A lysine on a loop of the host attachment protein from Piscirickettsiaceae stands out at this binding site, its positive charge lying beside a patch of aromatic and aliphatic side chains. A 94-residue minibinder is modelled against this surface. All structures here are predictions, and every effect on binding is computed from them rather than measured.

Target sequence: MKPVWILIADSSRARIFTAENSVAELVEIESLNHSEGRLLDQDLTSDQLGRSKESDGSSGHSYVGEIDPKEQENIHFAKRVTQHLCHELNLNKFENLFVVASPAFLGALRSACSNQLKKHIAFSLNKNVVTKTPEQIRSYLPVSLLT

Starting binder: GLSKEERELIRELTKALEKDEGAKKKAKKLVKKFRKEYKDDYDIVLEALDALDDRLEENGLEEKAESVAKIMSKVAQNPDAIEDFFDFLEKELQ

Predicted complex (target, then binder):
């Protein structure tokens, strides 16, 4: 029986854990960092931009196709994470994937996931817990990790 | 984000859960109003759970934050678990 894999992520970091059964402790097997990121939260959230959507009210009509550089970095990192997971899925390393990620990044992950990988996502939650301990992370996951 | 009313709810809940007995009475009223208006709004309830979880951890109420995290996980699996959130609040505000 293949172990469950757990992805814990935000826009700058992805941590991958395994659990061998429904009561096993989470074991971190991999950590991916966004190589082009700066400090984790300061530049990517960019609170000072206001809403990154057509924030100046009138600009949407002129440059509709233009993508915010921070959104491009999220898409790039999400593709890297999902391509890695898809590769490991094809090697039969896991069957069920549990995902907990920051709201903005979970959207990017879903958009980057192939239909094959999506079918293997057994659980998802919008919460940034990337800095938490494995014991704390376990509280955000279903009581049973077996599907 | 949270509305102004939701921020007040979370603030008063946190005070009540820290041991401020005066805040319990105010928190009970805010919870009753929130439940009446939003108990069927999955997204708003999850937003409140997320905010409460963060606030409890910031204030060192780790055991209660763990309880909220488990409720968040249950609600993410099944919206009927929203009742567990309100049961938790009623118990804590007794």
């Amino acid at each position: 029986m293949k172990p469950v894999w757990i992805l814990i992520a935000d826009s700058s970091r992805a941590r991958i854990f395994t659990a061998e059964n429904s009561v096993a402790e989470l074991v971190e097997i991999e950590s991916l960092n966004h190589s082009e990121g700066r400090l984790l939260d300061q530049d990517l959230t960019s609170d000072q931009l206001g809403r990154s959507k057509e924030s100046d009210g009138s600009s949407g009509h002129s440059y509709v196709g233009e993508i915010d550089p921070k959104e491009q970095e999220n898409i790039h990192f999400a593709k890297r994470v999902t391509q890695h997971l898809c590769h490991e899925l094809n090697l039969n390393k896991f069957e069920n994937l549990f995902v907990v990620a920051s709201p903005a990044f979970l959207g990017a992950l879903r958009s980057a996931c192939s239909n094959q990988l999506k079918k293997h996502i057994a659980f998802s939650l919008n919460k940034n817990v990337v800095t938490k301990t494995p014991e704390q992370i376990r509280s955000y996951l279903p009581v049973s990790l077996l599907t | 984000g949270l509305s102004k009313e939701e921020r007040e709810l979370i603030r008063e809940l946190t005070k009540a859960l820290e041991k401020d007995e005066g805040a319990k009475k105010k928190a009970k009223k805010l919870v009753k109003k929130f439940r009446k208006e939003y108990k069927d709004d999955y997204d708003i309830v999850l937003e409140a759970l997320d905010a409460l979880d963060d606030r409890l951890e910031e204030n060192g109420l780790e055991e209660k934050a763990e309880s909220v995290a488990k409720i968040m996980s249950k609600v993410a699996q099944n919206p009927d678990a929203i009742e567990d959130f309100f049961d938790f609040l009623e118990k804590e505000l007794q």

That lysine is the target's K127. In the starting design, D50, D53 and D54 of binder helix 3 form salt bridges with it, while E57 pairs with target K132. Binder helix 4 lays A69, S73, A76 and Q77 across target F123 and the stretch from S139 to P142. This design is the first running best.

Step 1 makes S3T in a binder loop, where the serine has no lasting contact with the target. Predicted affinity is essentially unchanged. The threonine also stays clear of the interface, which probably explains the result, and the mutation is not kept.

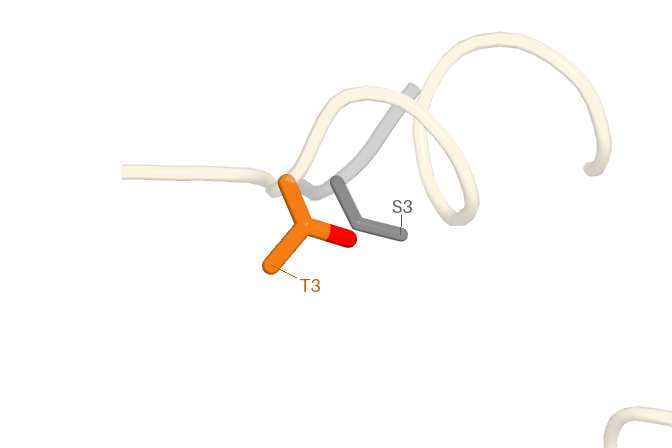
S3T, with the old side chain in gray and the new in orange; target residues, blue in other close-ups, are too distant to appear. Each close-up shows one of several predicted models, with close polar atoms joined by dashes; only those that persist from model to model count as bonds in the text.

Step 2 tries E57D/A69L, altering the partner of target K132 and an alanine resting on target S139 and Y140. Predicted affinity is far lower, and the binder cannot be placed reliably. Aspartate may be too short for the salt bridge, or leucine too bulky for the space, but the pair does not separate these possibilities.

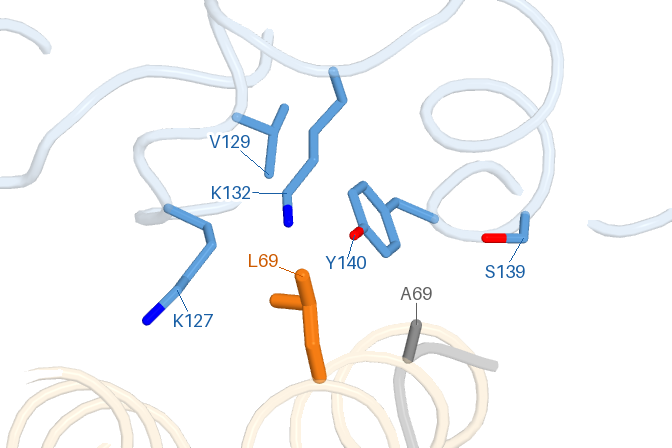
A69L, with target K127, V129, K132, S139 and Y140.

In step 3, A76Y puts a large aromatic ring where a methyl group meets target F123. The result is much lower predicted affinity. The tyrosine lies against target S124 and L125 instead and hydrogen-bonds to N126, while binder K70 and M72 pick up target S139 and Y140, respectively. These new contacts may reflect a helix displaced from a better fit.

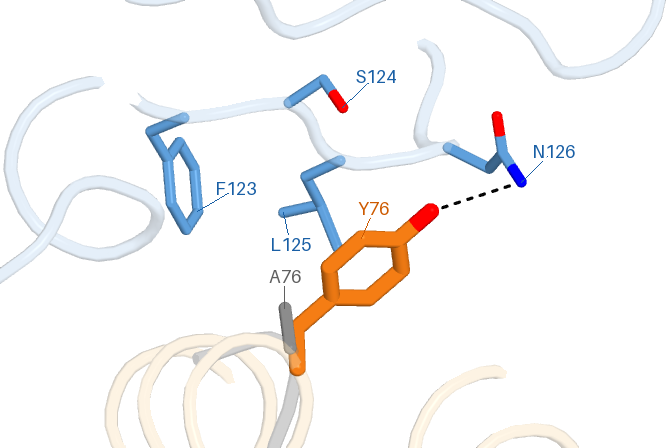
A76Y beside target F123, S124, L125 and N126.

Step 4, D54W/E57M, swaps the acids paired with target K127 and K132 for hydrophobic residues. No dependable complex emerges, and predicted affinity is far lower. Neither replacement can balance a lysine's charge, and tryptophan adds bulk, though the share of each mutation is unknown.

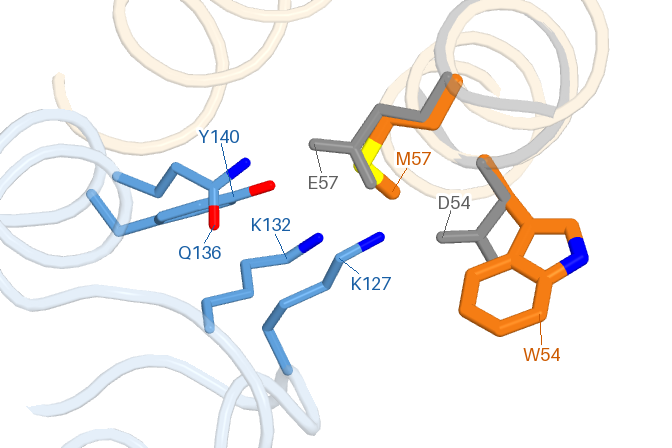
D54W/E57M laid onto the earlier design's pose, with target K127, K132, Q136 and Y140.

Step 5 is S73T. The serine touches target Y140 and hydrogen-bonds to the backbone of Y140 and L141. Predicted affinity comes out lower. Threonine contacts target F123, Y140, L141 and P142, and binder M72 reaches target L125, but the backbone hydrogen bonds now go to S139 and Y140. Accommodating both the hydroxyl and the added methyl may force a less favorable geometry.

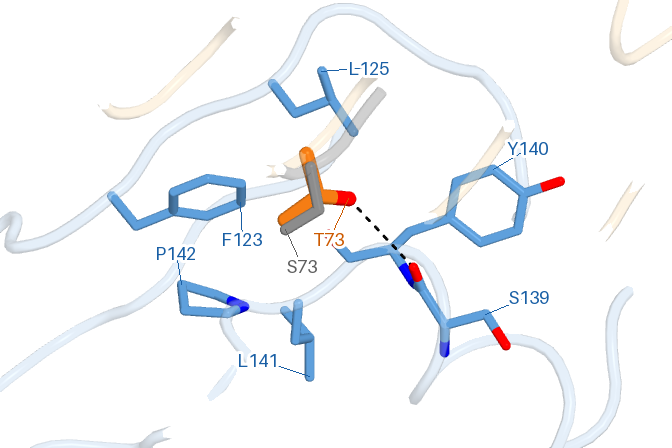
S73T among target F123, L125 and S139 through P142.

Step 6 introduces D53L at an aspartate that forms a salt bridge with target K127 and both touches and hydrogen-bonds to Y140. The variant has far lower predicted affinity, with no trustworthy binding arrangement. Leucine is similarly branched but can make neither polar interaction, suggesting that shape alone is insufficient here.

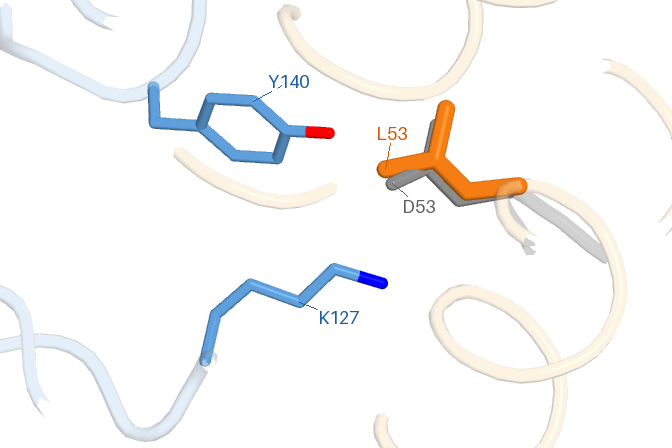
D53L superimposed on the earlier pose, with target K127 and Y140.

With Q77N, step 7 shortens a side chain lying against target F123 and P142. This gives lower predicted affinity. Asparagine keeps F123 but loses P142, although binder S73 gains contact with target L141. The amide is retained, so the shorter reach is the likely cost.

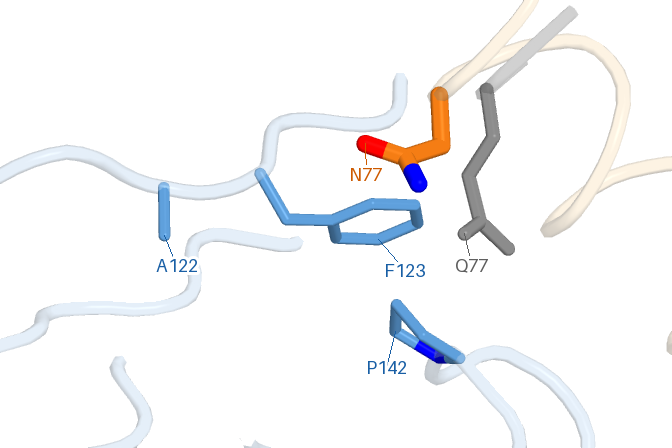
Q77N near target A122, F123 and P142.

Step 8, still working from the starting design, makes D50N. The aspartate holds target K127 through a salt bridge and a backbone hydrogen bond. Predicted affinity is higher, and this variant becomes the running best. Asparagine keeps the backbone bond, rests against K127 and hydrogen-bonds to it, and also bonds to the backbone of target N126. An amide can donate hydrogen bonds as a carboxylate cannot, and with binder D53 and D54 still paired to the lysine, this charge is probably dispensable.

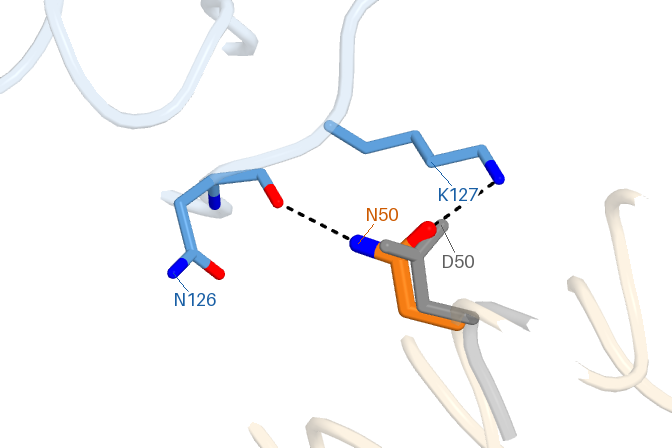
D50N with target N126 and K127.

Step 9 applies D53A, trimming the aspartate that links target K127 and Y140. Predicted affinity is far lower than for the running best, and the binder's placement is uncertain. Since both a small and a larger nonpolar residue fare poorly here, the missing carboxylate is a better explanation than crowding.

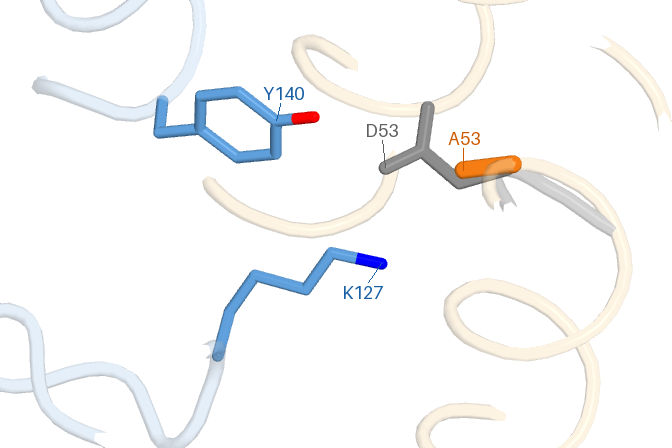
D53A overlaid on the earlier pose, alongside target K127 and Y140.

In step 10, S73V removes the hydroxyl that bonds to the backbone of target Y140 and L141. Predicted affinity holds about level, so serine stays. Valine nestles against target F123, Y140, L141 and P142, and binder M72 gains target L125 and Y140. Added nonpolar contact seems to offset the lost hydrogen bonds. Unlike the similarly shaped threonine, valine has no hydroxyl to satisfy.

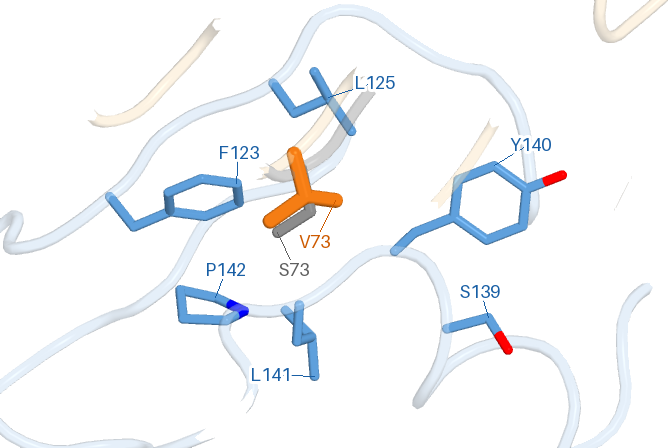
S73V amid target F123, L125 and S139 through P142.

Step 11 combines that same serine replacement with a mutation at a glutamate that only grazes target S139, giving E66I/S73V. Again predicted affinity is about the same, and neither mutation is kept. Isoleucine remains at the margin, V73 and M72 repeat the contacts of step 10, and binder A69 loses touch with target S139. Position 66 appears too peripheral for a hydrophobic side chain to help.

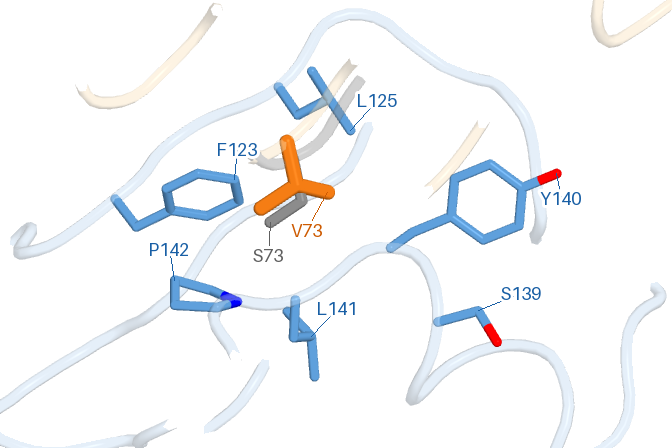
S73V in the E66I/S73V variant, with target F123, L125 and S139 through P142.

Step 12 tests N50T/E66H, replacing the asparagine bonded to target N126 and K127 and the glutamate near target S139. Predicted affinity is much lower, and no reliable docking is found. Threonine branches close to the backbone and might fit poorly against the target loop, but the histidine could also be responsible.

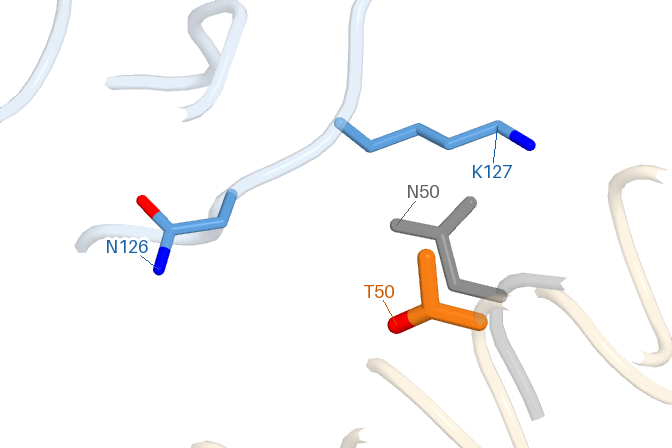
N50T next to target N126 and K127.

Step 13 brings L46H/M72L. Binder L46 just brushes target L125 and N126, while M72 leans on target K127. Far lower predicted affinity follows, without a credible bound structure. A polar histidine or the loss of methionine's flexible reach could disturb packing, at the interface or within the binder; the contacts do not settle which.

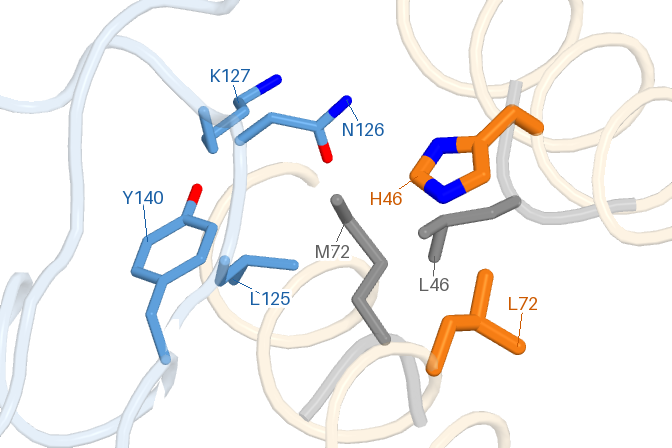
L46H/M72L placed on the earlier pose, with target L125, N126, K127 and Y140.

Step 14 uses Q77E to put a charge on the side chain that covers target F123 and P142. The predicted affinity is lower. Glutamate keeps both contacts, so they do not explain the drop. One possibility is the cost of partly removing water from a carboxylate beside nonpolar residues.

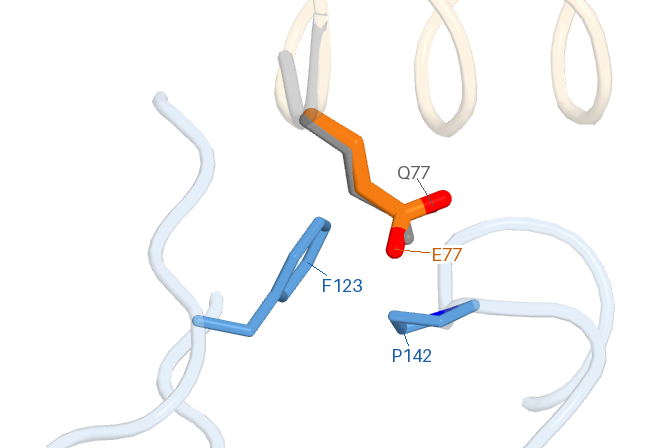
Q77E against target F123 and P142.

In step 15, A69I enlarges the alanine facing target S139 and Y140. The complex can no longer be modelled with confidence, and predicted affinity is far lower. The helix probably sits too close to the target to admit isoleucine, which suggests that leucine could have contributed to the loss in step 2.

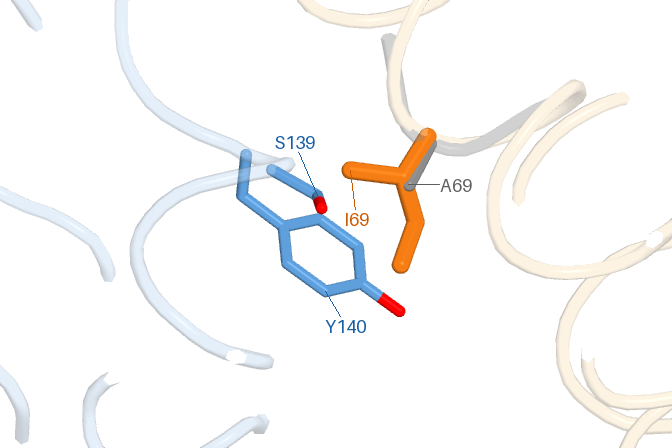
A69I set onto the earlier pose, with target S139 and Y140.

Step 16, A69S/Q77N, adds a hydroxyl beside target S139 and Y140 and shortens the glutamine on target F123 and P142. Here too predicted affinity is much lower, with no well-defined binding mode. Q77N was already unfavorable alone in the starting design. The larger loss hints that serine adds a penalty, although A69S is not tested separately.

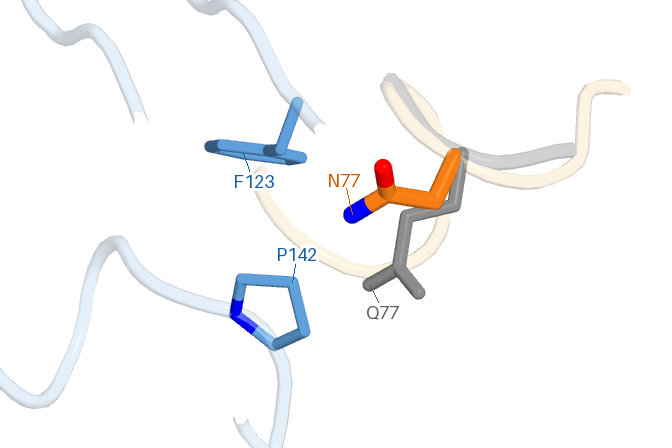
Q77N in the A69S/Q77N variant laid onto the earlier pose, with target F123 and P142.

Step 17 makes N50S/S73V, changing the asparagine that bonds to target N126 and K127 and the serine that bonds to the backbone of target Y140 and L141. The pair gives higher predicted affinity and becomes the running best. S50 retains the hydrogen bonds to K127 but gives up N126. V73 again covers target F123, Y140, L141 and P142, binder M72 gains target L125 and Y140, and binder A69 loses target S139. Because S73V alone made little difference, N50S appears to help, at least alongside valine. Its contacts do not show why.

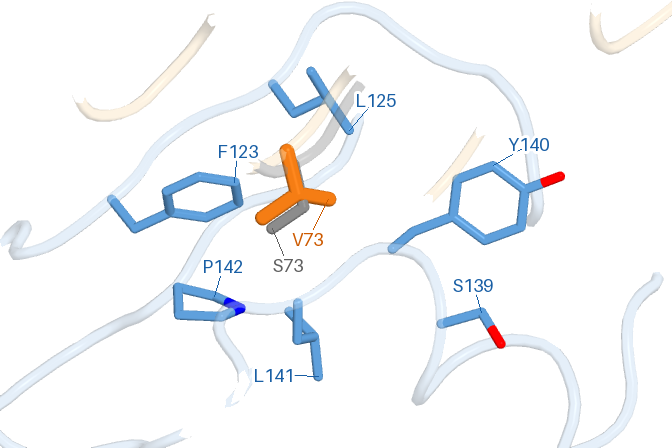
S73V in the N50S/S73V variant, with target F123, L125 and S139 through P142.

This design is the best overall. It differs from the start by D50S/S73V and has far higher predicted affinity, with a confidently modelled interface.

Final binder: GLSKEERELIRELTKALEKDEGAKKKAKKLVKKFRKEYKDDYDIVLEALSALDDRLEENGLEEKAESVAKIMVKVAQNPDAIEDFFDFLEKELQ

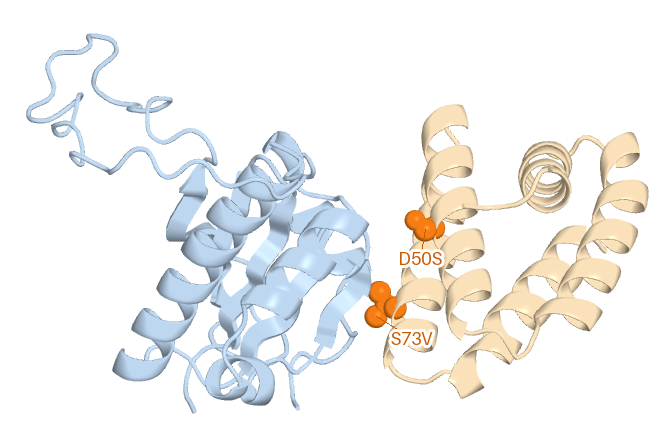
The whole final complex, with the target in pale blue, the binder in pale orange and the side chains that differ from the start as orange spheres.

The predictions favor a binder that meets the target's lysines with a polar helix 3. Binder D53, bridging target K127 and Y140, has the clearest need for a carboxylate. D54 and E57 are also best left acidic, though the evidence comes only from paired mutations. Position 50 does better with a neutral hydrogen-bonding residue, either asparagine or, together with V73, serine.

On helix 4, the predictions favor a close fit over target F123, L125, Y140 and P142: alanine at binder positions 69 and 76, valine or serine rather than threonine at 73, and a long, uncharged glutamine at 77. M72 adds to that packing in the final model. The changes to avoid are enlarging the alanines, shortening or charging Q77, and trading the acids at 53, 54 and 57 for nonpolar side chains.